# Side-chain swaps in a minibinder against an Alistipes YhcH/YjgK/YiaL family protein

The target is a YhcH/YjgK/YiaL family protein from Alistipes.

Target sequence: MILDTVSRLSRYAALNPLFLRAAEYLRRSDLNLMADGRYEISGEDAFLTLTRSSLRLSTEASLEAHRLYADIQIVLSGEEGYGWRSVASCTAPRGTYCAERDILFYDDRPDTFLTLRPGGMAVFFPSDAHAPLIGSGEVRKCIVKVRC

Starting binder sequence: MSLREKLEEKIRGLSEETRKRILRLYNDLGRDSEAPGRDYDVEVVVKKRYVQVTLIQRSRGEERASIRFDVMKSEEDLNQ

The two are predicted to dock like this:
């Protein structure tokens, strides 16, 4: 997991060159003026989604992990909490991996919690199980998917 | 009935291209809608140029969380 500000995303390009592509797209874009929806950065290798959500109690959020993509979570307005746990320490998978949605859920509890505010960024790799949408009120966020 | 099936029913009147765009965003957003004991619903509002989809997690009949996304209609849908 990476926890940083969105302005520092390009510094992680050595982990995946698509982080540089995503960082350049985000720098050239005014996300606050863009409509909600899906936007391509580099075909299916990198894309982003702008969405708004109401939030939930931590007990109402399940750990999820992805296999094909890393998530770059960026808060644009409001405040969002996340639960986290290393997939290597998870023992309670919920069903089987769904390839169509690139997702597997876990009944394990998070062992770490974090909060993102506007300008905050979290990167969740396939090894990072995360439980999103924790808090109260509403959030507007950008979710960047980058192929691993 | 699963959340995916509820969504598919609510969008059946839209063009294949618009339905594909909606289902892609549904898959991209990653929800635990199939989890036992979780009560999920979907609302679809068809606007003039776009379709608004809201995925709703409920607990004991109350809305606990939601995700909303908008999808531009295909040319076929815009001409109807």
């Amino acid at each position: 997991m990476i926890l940083d500000t969105v302005s520092r995303l390009s510094r992680y390009a050595a982990l995946n060159p698509l982080f540089l592509r995503a960082a350049e797209y985000l720098r050239r874009s005014d996300l606050n003026l863009m409509a909600d929806g899906r936007y391509e950065i580099s075909g299916e290798d990198a894309f982003l989604t702008l969405t708004r959500s109401s939030l939930r109690l931590s007990t109402e959020a399940s750990l999820e992990a992805h296999r094909l993509y890393a998530d770059i979570q960026i808060v644009l307005s409001g405040e969002e909490g996340y639960g986290w746990r290393s997939v290597a320490s998870c023992t309670a998978p919920r069903g089987t991996y769904c390839a169509e949605r690139d997702i597997l859920f876990y009944d394990d509890r998070p062992d770490t919690f974090l909060t993102l505010r506007p300008g905050g960024m979290a990167v969740f790799f396939p090894s990072d199980a995360h439980a999103p949408l924790i808090g109260s009120g509403e959030v507007r966020k950008c979710i960047v998917k980058v192929r691993c | 009935m699963s959340l995916r099936e509820k969504l598919e029913e609510k969008i059946r009147g839209l063009s294949e291209e618009t339905r594909k765009r909606i289902l892609r965003l549904y898959n991209d957003l990653g929800r635990d809608s199939e989890a036992p004991g979780r009560d999920y619903d979907v609302e679809v509002v068809v606007k003039k140029r776009y379709v608004q989809v809201t995925l709703i997690q409920r607990s004991r009949g109350e809305e606990r969380a939601s995700i909303r996304f908008d999808v531009m209609k295909s040319e076929e849908d815009l001409n109807q």

All structures and changes in binding described here are computed predictions, not measurements.

## Step 1. I67→Q/D70→N

This double swap in the binder's third strand scores above the starting design and becomes the reference, on which further swaps are built. The pose shifts, and Q67 lies against target S53, whereas I67 lay against target L133. N70 removes a negative charge near target D36, which plausibly relieves repulsion, though neither swap is tested alone.

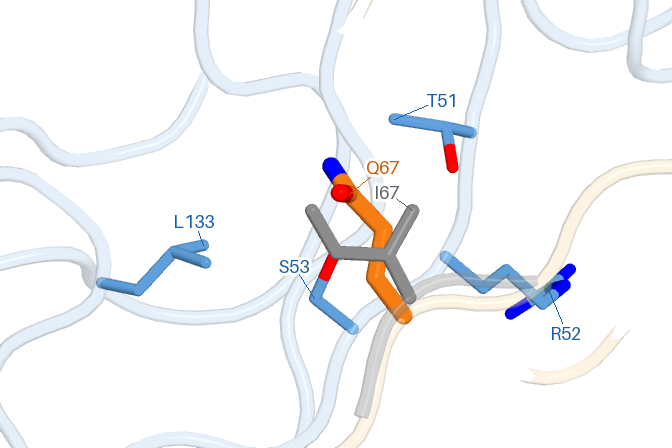
I67→Q near target S53 and L133, with the old side chain gray, the new one orange and target residues blue. In every panel, a dashed line is a polar contact in that particular model; some don't hold up in repeat predictions, and the text doesn't count them.

## Step 2. Q57→H

Q57→H, in the second strand, ranks worse than the reference and is dropped. Glutamine hydrogen-bonds to target R56 and the backbone of target E60, while histidine only grazes E60. Hydrogen bonds from binder D32 and R38 also disappear. The rigid ring probably cannot reach the partners that the flexible amide does.

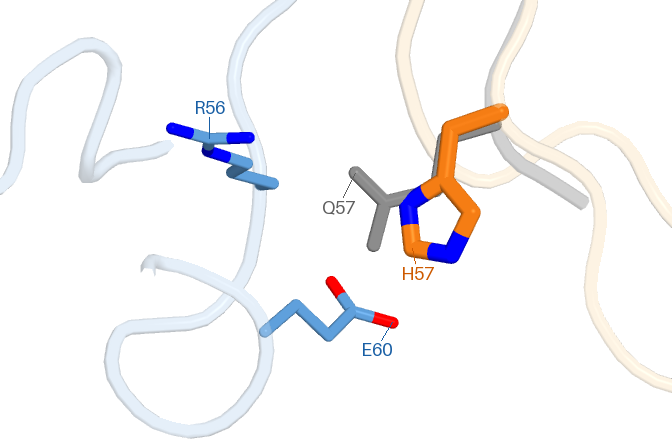
Q57→H beside target R56 and E60.

## Step 3. L25→I

With L25→I in the second helix, the design is predicted to bind more tightly, so the swap is kept. Leucine touches target R38 and T49; isoleucine retains only the former. The binder's own R38 also loses its hydrogen bond to the target T59 backbone. These losses do not explain the gain.

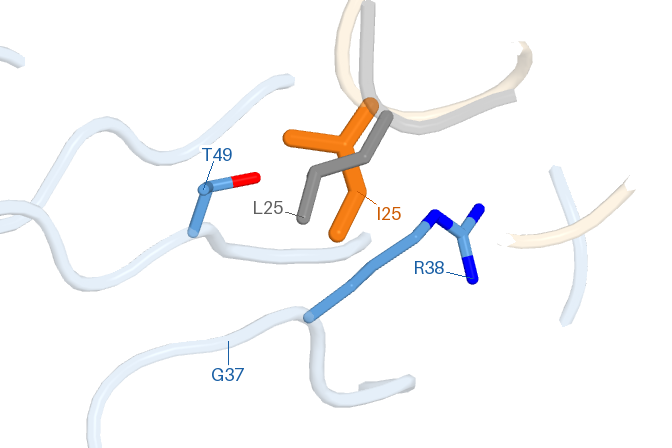
L25→I beside target G37, R38 and T49.

## Step 4. R68→Y

The third-strand swap R68→Y scores far below the reference, and arginine stays. Tyrosine preserves the backbone pairing with target R52, rests against that residue and adds hydrogen bonds to target T51, R52 and E138. The contacts look richer and leave the drop unexplained.

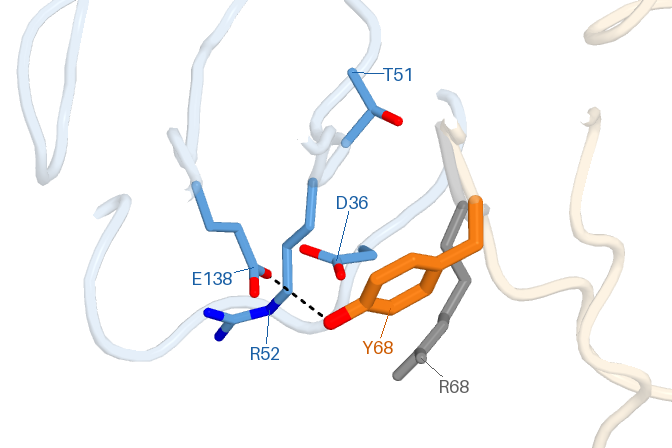
R68→Y among target D36, T51, R52 and E138.

## Step 5. G30→R

The G30→R variant is expected to be a much weaker binder and is set aside. Glycine, in the loop after the second helix, brushes target E64, R101, I103 and F105. Arginine reaches target H66 and forms a salt bridge with target D102, but brings its charge near target K145. Binder R38 and Q57 lose hydrogen bonds, suggesting that fitting a large side chain here disturbs other contacts.

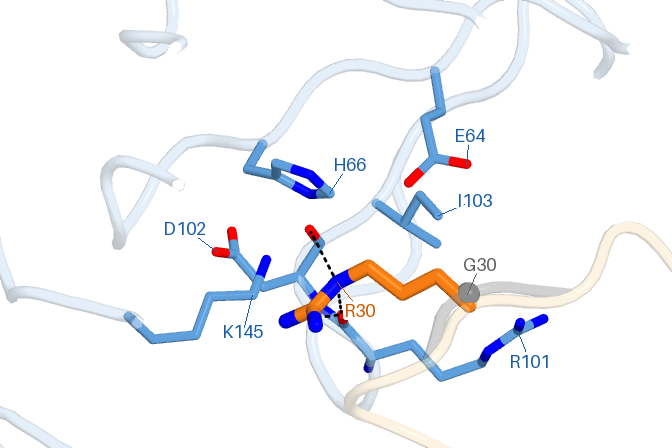
G30→R among target E64, H66, R101, D102, I103 and K145.

## Step 6. S66→L

S66→L ranks far worse, so the third strand keeps its serine. S66 hydrogen-bonds to target S54 through both backbone and side chain. Leucine has no hydroxyl, and its backbone bonds to target S53 instead, while the S54 pairing passes to binder A65. Binder R38 and Q57 also lose hydrogen bonds. The small polar residue appears to keep the paired strands aligned.

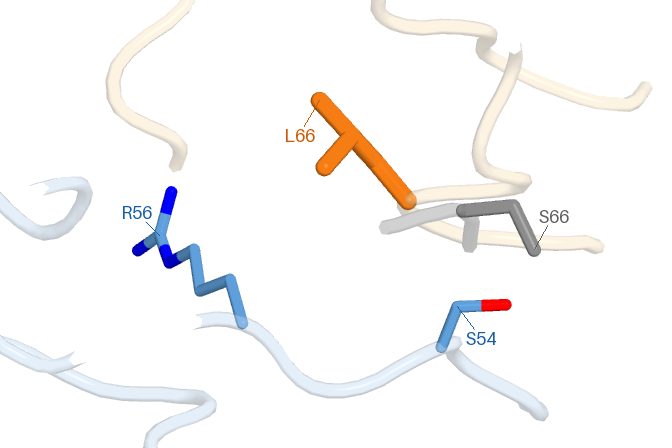
S66→L beside target S54 and R56.

## Step 7. D28→Y/Q57→N

Together, D28→Y/Q57→N score far below the reference, and both are discarded. In the reference, D28 forms a salt bridge with target R38 and sits against target F47, while Q57 bonds to target R56 and E60. The variant cannot be placed reliably, so its contacts are unknown. Lost charge or added bulk at 28, or shorter reach at 57, could each contribute.

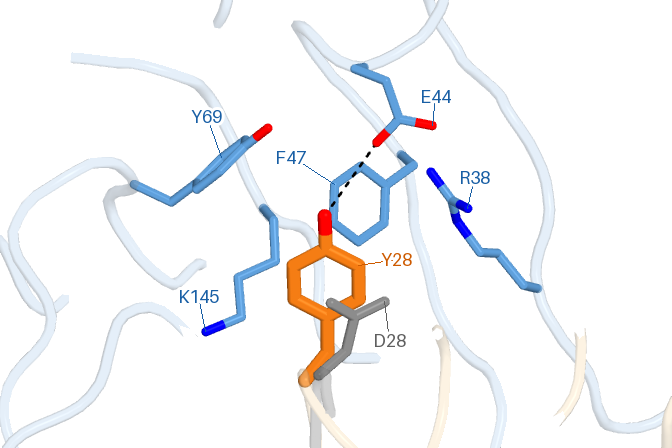
D28→Y with target R38, E44, F47, Y69 and K145.

## Step 8. A65→G

A65→G, in the third strand, ranks better and joins the reference. Alanine leans on target R56, whereas glycine makes only glancing contact with target S54 and L55. No new bond accounts for the gain; a more flexible backbone may ease the neighboring strand pairing.

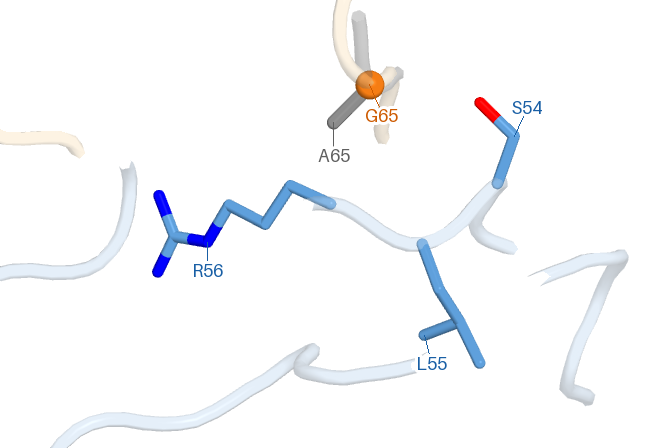
A65→G beside target S54, L55 and R56.

## Step 9. R31→F

The loop swap R31→F is predicted to give tighter binding and is carried forward. Both residues hydrogen-bond to target R101 through their backbone, but arginine also holds a positive charge near target R56. Removing that repulsion is a likely benefit. Elsewhere, binder L29 gains contact with target T49 and binder E63 bonds to target S54, while some contacts with target S62 are lost.

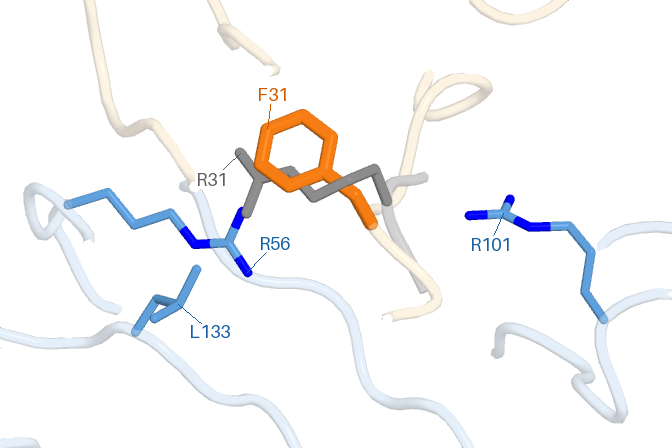
R31→F among target R56, R101 and L133.

## Step 10. D32→M/F69→L

A much weaker binder is expected from D32→M/F69→L, and neither swap is kept. In the loop, D32 hydrogen-bonds to target S62, forms a salt bridge with target R94 and rests on target F105. Methionine gives up those polar links. Strand residue F69 only skims target T51, and leucine finds no lasting partner. The loss of aspartate seems the likelier cause, but it is not isolated.

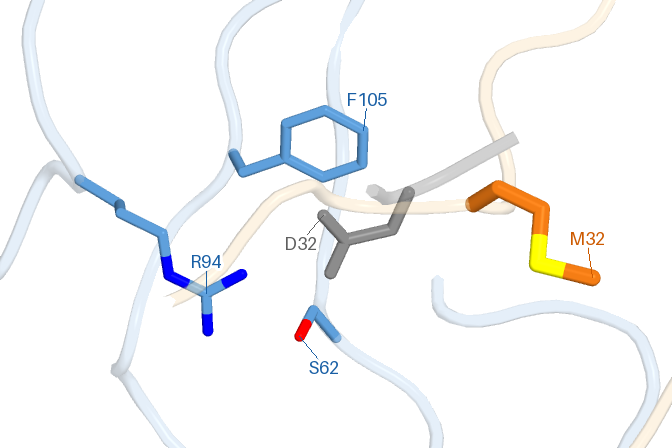
D32→M beside target S62, R94 and F105.

## Step 11. E34→W

E34→W scores far below the reference and is rejected. The loop glutamate hardly meets target R94, while tryptophan settles against target R56. Binder F31 and D32 lose their hydrogen bonds to target R101 and S62, respectively, so the bulky ring may gain its contact by displacing the loop.

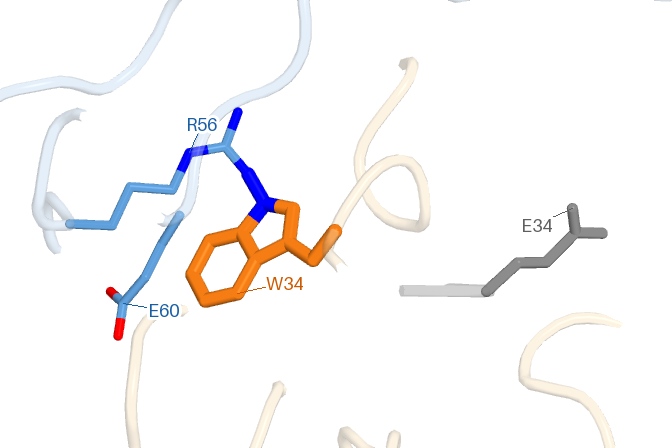
E34→W near target R56 and E60, with the old binder laid onto the new pose.

## Step 12. E34→D/E63→R

The pair E34→D/E63→R ranks about level with the reference, which stands. Aspartate keeps the charge at 34 and its faint contact with target R94. In the third strand, arginine loses the hydrogen bond from E63 to target S54. That bond looks dispensable, unless the swaps offset each other.

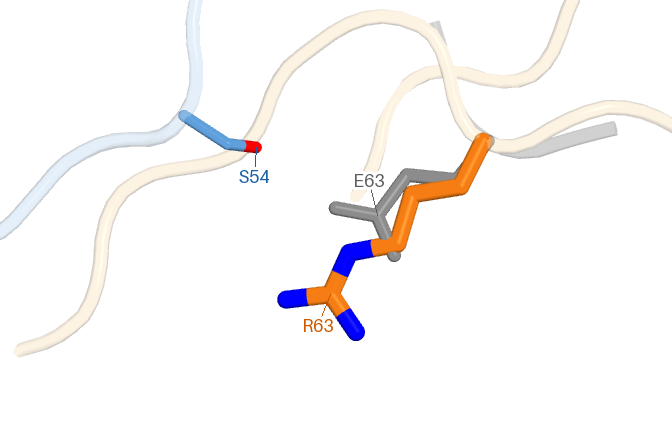
E63→R beside target S54.

## Step 13. N70→M

Predicted binding is essentially unchanged by N70→M, and asparagine remains. Both side chains lie against target D36. Since an amide and a thioether serve about equally, this position seems not to need a polar group.

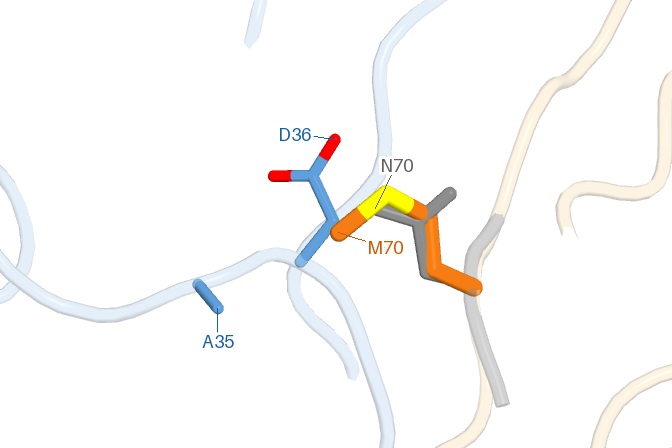
N70→M beside target A35 and D36.

## Step 14. R64→K

R64→K scores on a par with the reference and is not adopted. From the third strand, lysine reproduces both arginine's packing and its salt bridge with target E60. A positive charge on a long side chain appears sufficient.

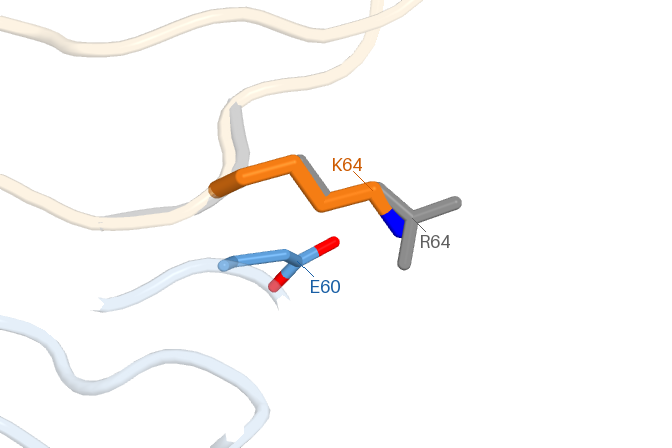
R64→K beside target E60.

## Step 15. L29→Y/R68→E

With L29→Y/R68→E, the design is predicted to bind far more weakly, so the reference holds. Leucine touches target T49; tyrosine hydrogen-bonds to it and extends to target I143 and K145. Meanwhile, binder D28 loses its salt bridge with target R38. E68 keeps the backbone pairing but trades a like-charge approach to target R52 for one to target D36. Crowding at the helix, repulsion at the strand or both could be responsible.

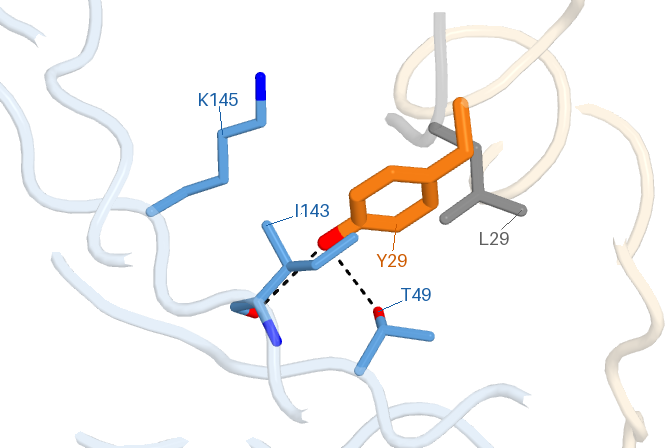
L29→Y beside target T49, I143 and K145.

## Step 16. R38→K

The binder loop swap R38→K ranks about the same, and arginine is retained. Arginine hydrogen-bonds to the backbone of target T59 and E60, whereas lysine scarcely reaches E60. Those bonds seem to add little, at least while the positive charge remains.

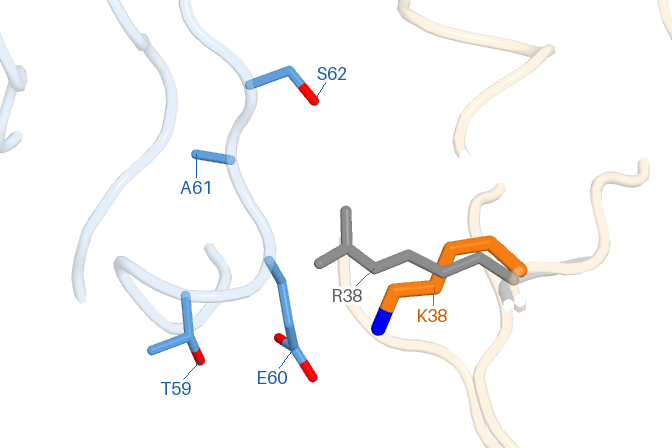
Binder R38→K near target T59, E60, A61 and S62.

## Step 17. S33→N

S33→N scores level with the reference and is left out. Serine lightly touches target R101; asparagine nestles against target S62 and F105 and bonds through its backbone to target R94. Its neighbor D32, however, loses its links to target S62 and R94, so gains and losses within the loop may cancel.

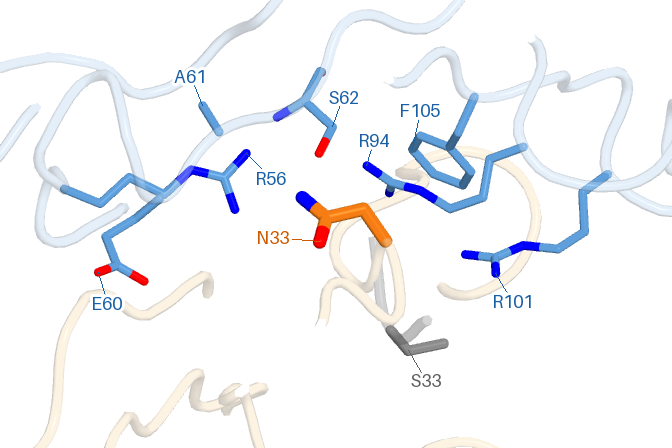
S33→N near target S62, R94, R101 and F105.

## What this target wants from a binder

The best design is the reference set in step 9. It carries L25→I/R31→F/A65→G/I67→Q/D70→N, ranks far better than the start and has a confidently predicted interface.

Final binder sequence: MSLREKLEEKIRGLSEETRKRILRIYNDLGFDSEAPGRDYDVEVVVKKRYVQVTLIQRSRGEERGSQRFNVMKSEEDLNQ

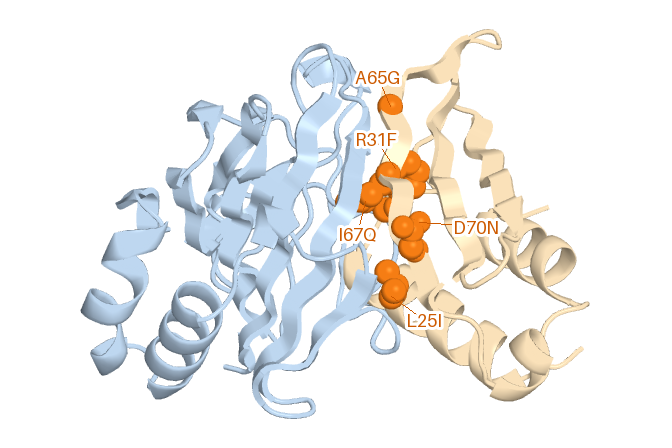
The final complex, with the target pale blue, the binder pale orange and side chains that differ from the start as orange spheres.

The predictions favor a binder strand that pairs with target R52 and S54 through the backbones of R68 and S66. Serine is preferred to leucine at 66, arginine to tyrosine at 68, and glycine to alanine at 65. Q67, which ends up against target L133, is favored jointly with a neutral residue at 70. Nearby, target E60 is well served by glutamine at binder position 57 and either arginine or lysine at 64.

In the binder's second helix and following loop, the predictions favor isoleucine at 25, glycine at 30 and uncharged phenylalanine at 31. Binder D28 and D32 pair with target R38 and R94 and seem worth keeping, although each is replaced only in a double swap.

The main things to avoid appear to be like charges near target D36 and R56, and bulky replacements at binder positions 30, 34 and 66, and possibly 29. Large side chains there make new modelled contacts, but established ones are lost and the designs rank far worse.